The target was a MORN repeat protein from Flavobacterium.

Target sequence: MSLKQSNKNRIDFQNIQFGDLDYGGSRQVLFNGNLFSGYVVYDRHKNGNVEIEIEYKNGSRAGWENRYNINGQLVNSCLTVGQTILEVYKYDDNGNLIEHRKIVEDVYYQEMVTRFQLD

Starting minibinder sequence: MMEILEEAVEKALALAEKHRKAEEPAVITFANGEATVTVEYRPKDNTVYITVESKHGLFRARFYLDPDYELVPRVDENGLGHVVIRKRPPQ

Predicted starting complex, target first:
Amino acid sequence: MSLKQSNKNRIDFQNIQFGDLDYGGSRQVLFNGNLFSGYVVYDRHKNGNVEIEIEYKNGSRAGWENRYNINGQLVNSCLTVGQTILEVYKYDDNGNLIEHRKIVEDVYYQEMVTRFQLD
Amino acid sequence: MMEILEEAVEKALALAEKHRKAEEPAVITFANGEATVTVEYRPKDNTVYITVESKHGLFRARFYLDPDYELVPRVDENGLGHVVIRKRPPQ
Repeated sequence: MSLKQSNKNRIDFQNIQFGDLDYGGSRQVLFNGNLFSGYVVYDRHKNGNVEIEIEYKNGSRAGWENRYNINGQLVNSCLTVGQTILEVYKYDDNGNLIEHRKIVEDVYYQEMVTRFQLD
Repeated sequence: MMEILEEAVEKALALAEKHRKAEEPAVITFANGEATVTVEYRPKDNTVYITVESKHGLFRARFYLDPDYELVPRVDENGLGHVVIRKRPPQ
């Protein structure tokens, strides 16, 4: 995944607070009173490995939503801005790409990537 | 589209009411000729996931259920169905 961030600033869902409404119709995510940028881990497998994480920029959903199997391997990844999915990647348990679907047209995709600094 | 989105909001609230004390998530999937909707209530953190898939695109969002806010169905200018939150009017 060429857009995957190499450095993940992760916090667990239990440690966030919710702020005011954002541009996308959801509440801002705060950590220690500040708008959070990074990944919020919403779910973990029984062994503690990340199951579901969602990326935020300045408290608003922008970037990747990732799902991992119990062995820590990426199985699903969606690029999002707010509540809109721009593209989806799915992988099998061996790490082989089994589906890539660009949900929106190329012009809109590039506009959103540039506007929200998703690259 | 609006009809199935209104149903999604109603089912999200109903799942939350019924399953608030449950240990496991509750999930329902339903469809009409315009969209397929999945609603998942997670009692551990009192949130709902709502996914709307249609020919217009894919919406997915997670909402913390706060009694001061309400879920509001919407259809955007491209026909994509989604759900947002809004602060409840004063009573």

All structures and binding effects described here, however plausible, were computed rather than measured.

The first variant carried R62N, in strand 4 of the binder, and its predicted binding was far stronger than that of the starting design. Arg62 had rested against target Tyr42 and formed a salt bridge with target Asp43, whereas Asn62 only grazed the target's Tyr42, Ile54, Tyr56 and Arg61. New contacts appeared elsewhere: binder Glu40 paired with target Arg67, binder Arg42 met target Ile52, and binder Lys44 hydrogen-bonded to the backbone of target Arg44, although binder Ile85 left target Leu21. The shorter, neutral side chain may have let the neighbouring part of the binder settle against the target. This variant became the current lead.

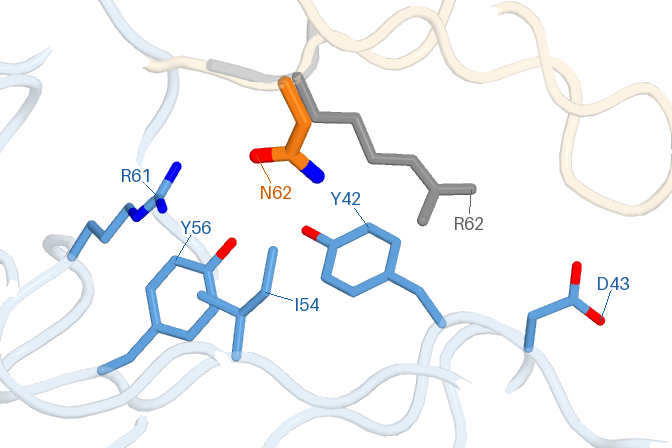
The R62N site, with the old side chain in gray, the new one in orange, and target Tyr42, Asp43, Ile54, Tyr56 and Arg61 in blue. Here and below, any dashes link polar atoms that lie close in one sampled model; the text follows the consensus of the predictions, so the two can differ.

E40H, in strand 2, ranked far worse than the current lead and was not kept. The replacement removed the carboxylate that had paired with target Arg67. The variant could not be placed reliably on the target, so the loss of that salt bridge was only a likely explanation.

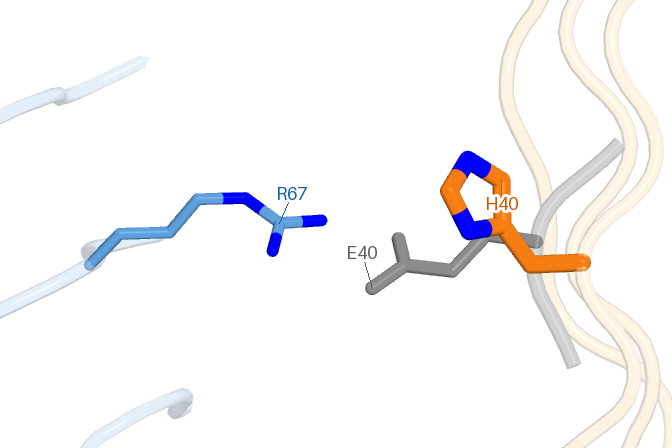
E40H shown beside target Arg67.

The loop replacement D45T was predicted to strengthen binding. Asp45 had lain against target Phe13, but with its negative charge close to that of target Asp43. Threonine kept the contact with the ring and presumably relieved the repulsion. In addition, target Tyr42 gained a contact with binder Thr47 and a hydrogen bond with binder Asn62. D45T was carried forward alongside R62N.

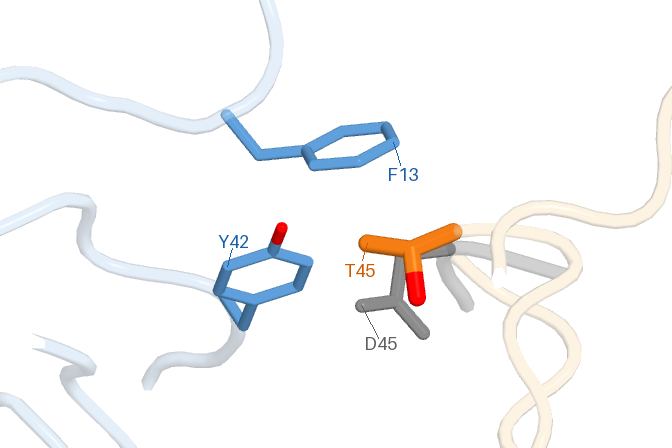
D45T with target Phe13 and Tyr42.

R60I, in strand 4, left predicted binding about the same and was not adopted. Arg60 had formed a salt bridge with target Glu65, while also sitting near the like charge of target Arg67. Isoleucine gave up both interactions, which may have offset one another, and preserved the packing against target Ile85 and the main-chain hydrogen bond with target Gln83.

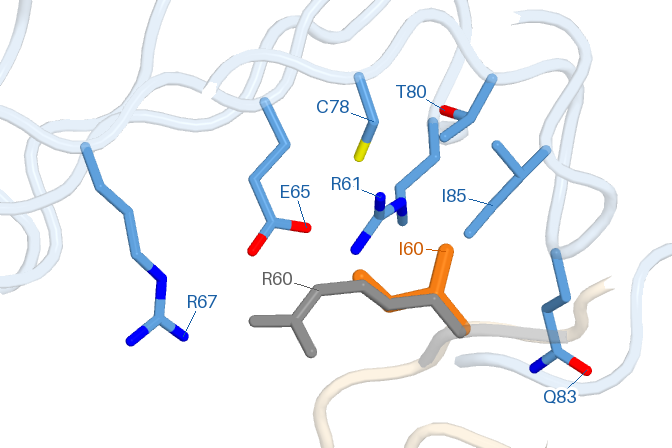
R60I among target residues including Glu65, Arg67, Gln83 and Ile85.

At the same position, R60A was disfavored by the calculation, and Arg60 stayed. Alanine still touched target Ile85 and bonded to the backbone of target Gln83, but binder Asn62 lost its hydrogen bonds to target Tyr42 and Arg61. New bonds from the Ala60 backbone to target Arg61 and from binder Tyr49 to target Glu65 apparently did not compensate. Since isoleucine had been tolerated, lost bulk seemed a likelier cause than lost charge.

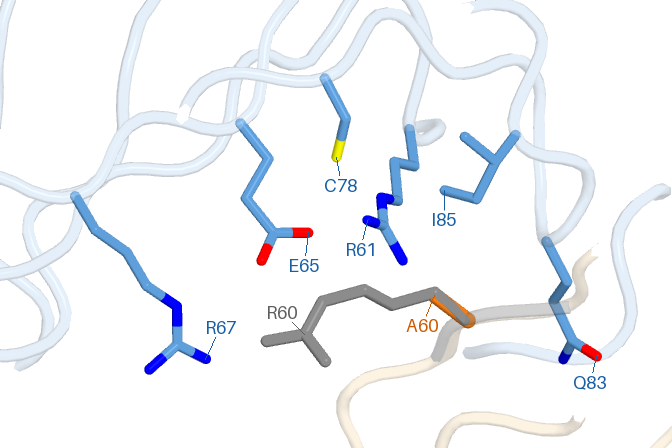
R60A with nearby target residues, including Arg61, Glu65, Gln83 and Ile85.

E40W was expected to reduce affinity greatly and was set aside. Where glutamate had paired with target Arg67, tryptophan found no lasting partner, and binder Lys44 also lost its hydrogen bond to the backbone of target Arg44. A large aromatic ring appeared to be no substitute for a negative charge here.

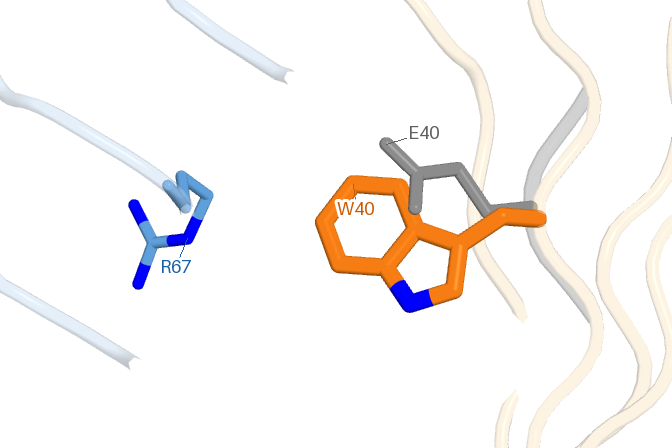
The E40W replacement and target Arg67.

With E40K, predicted binding was far weaker, and the current lead stood. Lysine put a positive charge near target Arg67, probably turning an attraction into a repulsion. The disturbance extended to binder Arg42, which lost its salt bridge with target Glu51 and its contact with target Ile52.

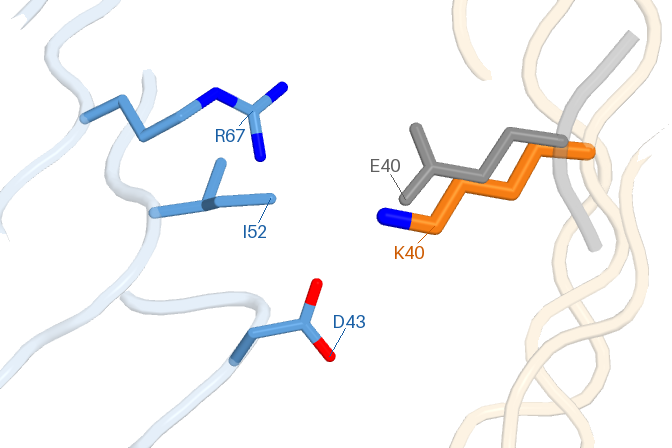
E40K with target Asp43, Ile52 and Arg67.

N62Y ranked worse than the current lead and was dropped. Asn62 had hydrogen-bonded to target Tyr42 and Arg61 and touched target Ile54. Tyrosine lay against the target's Ile54, Arg61 and Glu65, bonding to Glu65 and, through its backbone, to Arg61, but no longer to Tyr42. Other binder residues also gained packing, so the contacts did not readily explain the result. Together with R62N, it suggested that this site suited a compact polar residue better than a large one.

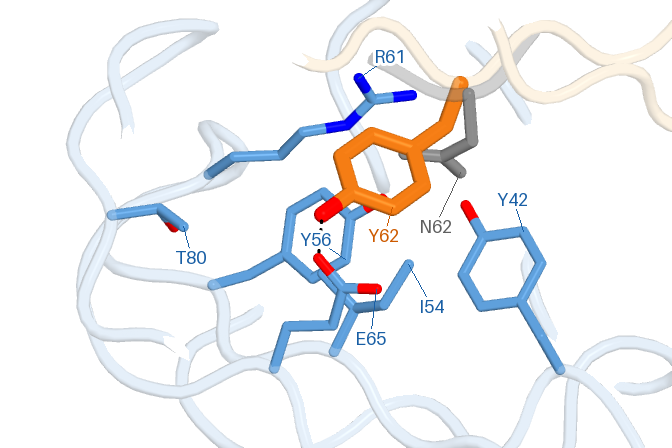
N62Y among target residues including Tyr42, Ile54, Arg61 and Glu65.

T47R, in strand 3, made no appreciable difference to the ranking and was not retained. Arginine kept threonine's contact with target Tyr42, reached target Phe13 and formed a salt bridge with target Asp43. Meanwhile, binder Lys44 lost its own bridge to Asp43 and its bond to the target Arg44 backbone, so one set of interactions seemed to have been traded for another.

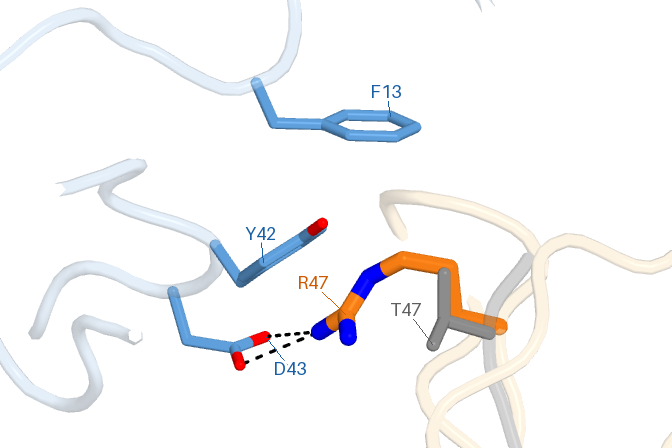
T47R beside target Phe13, Tyr42 and Asp43.

The calculation strongly disfavored E40Y, and Glu40 remained. Tyrosine made no persistent contact with the target, and both the salt bridge to target Arg67 and the bond from binder Lys44 to target Arg44 disappeared. Histidine, tryptophan, lysine and tyrosine all lacked the negative charge of glutamate, which offered the simplest account of their shared outcome.

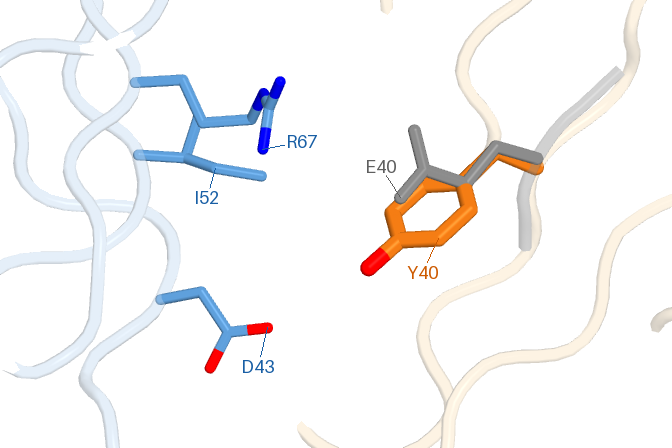
E40Y shown with target Asp43, Ile52 and Arg67.

Predicted binding was essentially unchanged by E53N, in strand 3, and the current lead was kept. Glu53 had formed a salt bridge with target Arg101, while asparagine had no stable partner. Unlike the pair made by binder Glu40, this one appeared dispensable, as salt bridges can be when water solvates the separated charges about equally well.

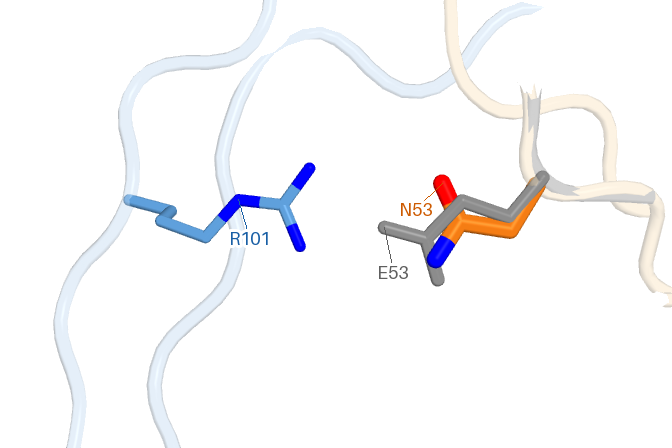
E53N and target Arg101.

F59T, in strand 4, was expected to enhance affinity. Both phenylalanine and threonine lay against target Gln83, and the gains arose elsewhere: binder Phe63 met target Ser26, binder His82 hydrogen-bonded to target Gln83, and the backbone of binder Arg60 bonded to target Arg61. Threonine is smaller and well suited to β-strands, and it may have allowed a closer fit around Gln83. The replacement joined R62N and D45T in the current lead.

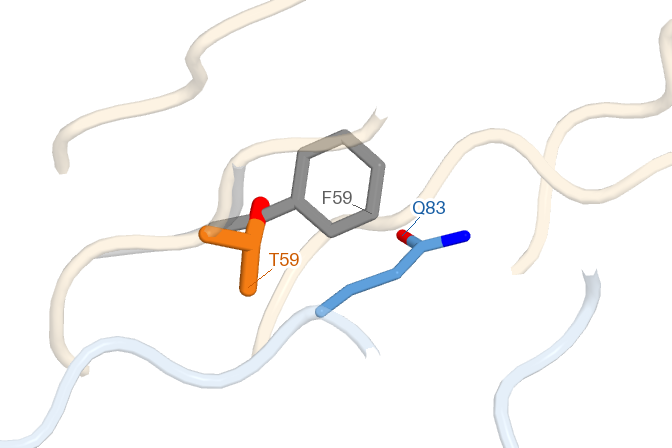
F59T next to target Gln83.

V84L, in strand 6, ranked level with the new lead and was not taken up. Leucine rested on target Gly25 just as valine had, and its extra carbon brought no new contact.

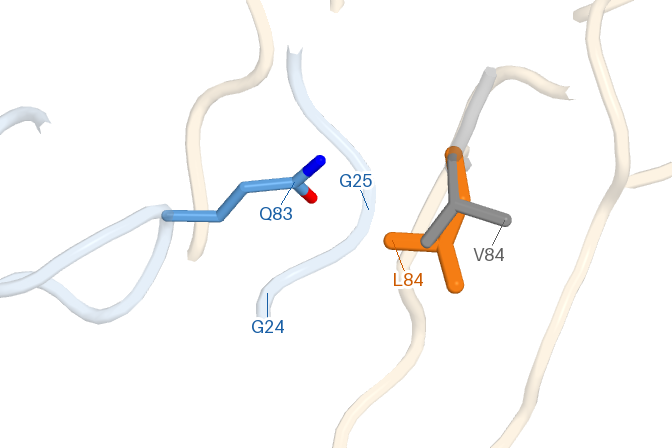
V84L with target Gly24, Gly25 and Gln83.

The loop replacement K44L was neither favored nor disfavored by the calculation, so Lys44 stayed. Leucine lost the salt bridge with target Asp43 and the hydrogen bond to the target Arg44 backbone. New packing of binder Arg42, Asn62 and Ile85 against target Asp43, Ile54 and Leu21, respectively, may have compensated, or the lysine's contacts may have contributed little.

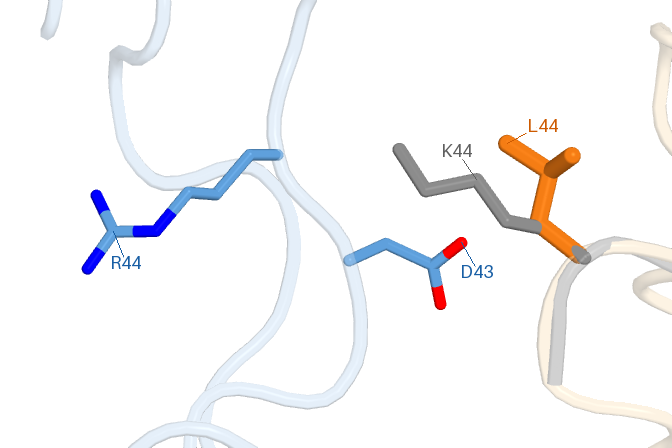
K44L beside target Asp43 and Arg44.

E53Q had no clear effect on predicted affinity and was not carried forward. Glutamine, similar in size to glutamate but neutral, lost the pairing with target Arg101, while binder Ile85 gained a contact with target Leu21. Like E53N, the variant implied that a charge was not needed here.

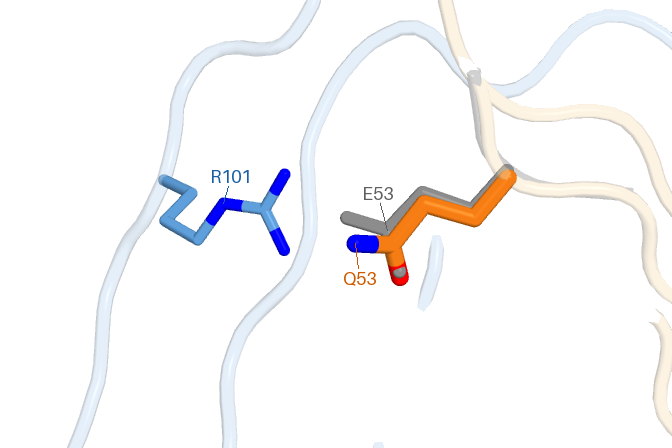
The E53Q replacement with target Arg101.

A61T, in strand 4, ranked about the same as the current lead, which was retained. Alanine had sat against target Gln83, whereas threonine only brushed that residue and target Arg61. Binder Thr47 also parted from target Tyr42, and binder Ile85 from target Arg27, without an evident cost in the calculation.

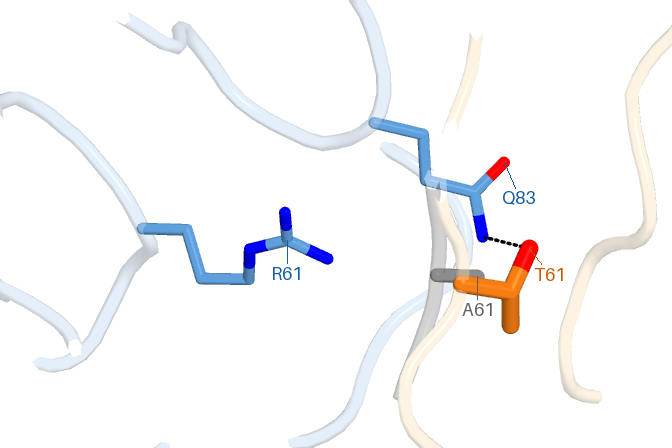
A61T with target Arg61 and Gln83.

L80S, in strand 6, was predicted to leave binding much as it was and was not adopted. Leu80 had made only glancing contact with target Thr84, so little was probably at stake when serine made none that lasted. The contact of binder Thr47 with target Tyr42 and the backbone bond from binder Arg60 to target Arg61 also lapsed.

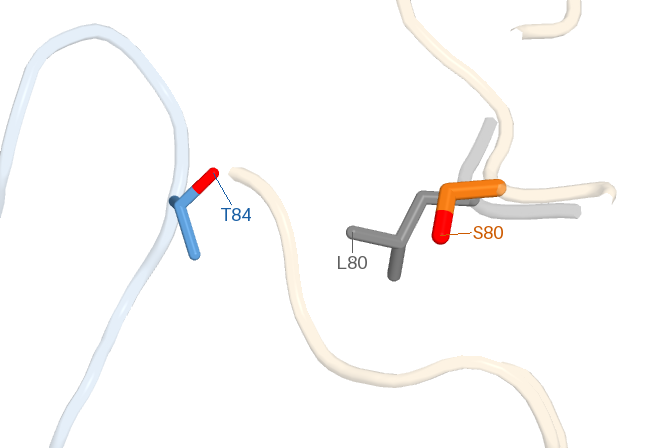
L80S and target Thr84.

V84E did not appreciably alter expected affinity, and Val84 was kept. Glutamate lay against target Gly25, as valine and leucine had. Because glycine presents only backbone, this contact may have been largely indifferent to the chemistry of the side chain covering it.

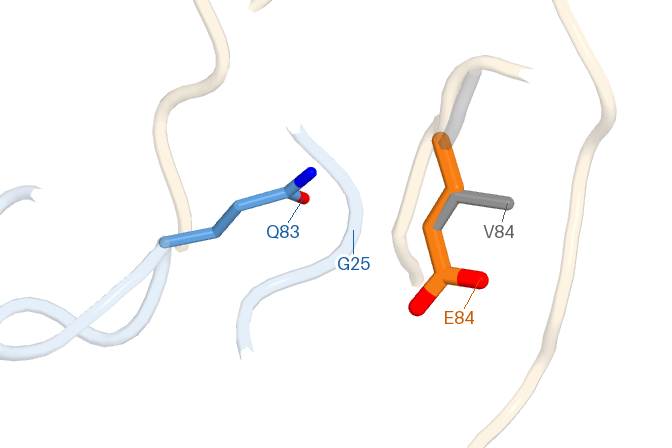
V84E beside target Gly25 and Gln83.

The best design overall combined R62N, D45T and F59T. It ranked far better than the starting design, and its interface was predicted with confidence.

Final sequence: MMEILEEAVEKALALAEKHRKAEEPAVITFANGEATVTVEYRPKTNTVYITVESKHGLTRANFYLDPDYELVPRVDENGLGHVVIRKRPPQ

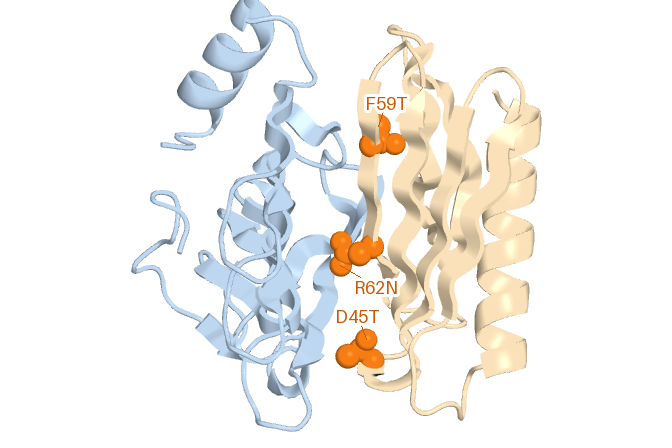
The whole final complex, with the target in pale blue, the binder in pale orange, and the side chains changed by R62N, D45T and F59T as orange spheres.

Taken together, the predictions favored a binder with glutamate at position 40, facing target Arg67, and a compact, neutral polar residue at position 62, where asparagine bonded to target Tyr42 and Arg61. They preferred threonine both at position 45, near target Phe13 and Asp43, and at position 59, beside target Gln83. Position 60 appeared to need some bulk, which either arginine or isoleucine supplied.

These side chains sat within a modelled framework of main-chain hydrogen bonds from binder Leu58, Arg60 and Ile85 to target Ile85, Gln83 and Gly25, respectively. Binder Tyr64 covered target Phe13 and Phe18, binder Tyr69 lay against target Leu21 and Arg27, and binder Arg42 and Asp66 formed salt bridges, though none of these four was varied. Binder positions 44, 47, 53, 61, 80 and 84 tolerated the replacements tried without predicted gain. The calculations argued most strongly against an aromatic or positive residue at position 40 and arginine at 62, and also against tyrosine at 62, aspartate at 45, phenylalanine at 59 and trimming position 60 to alanine.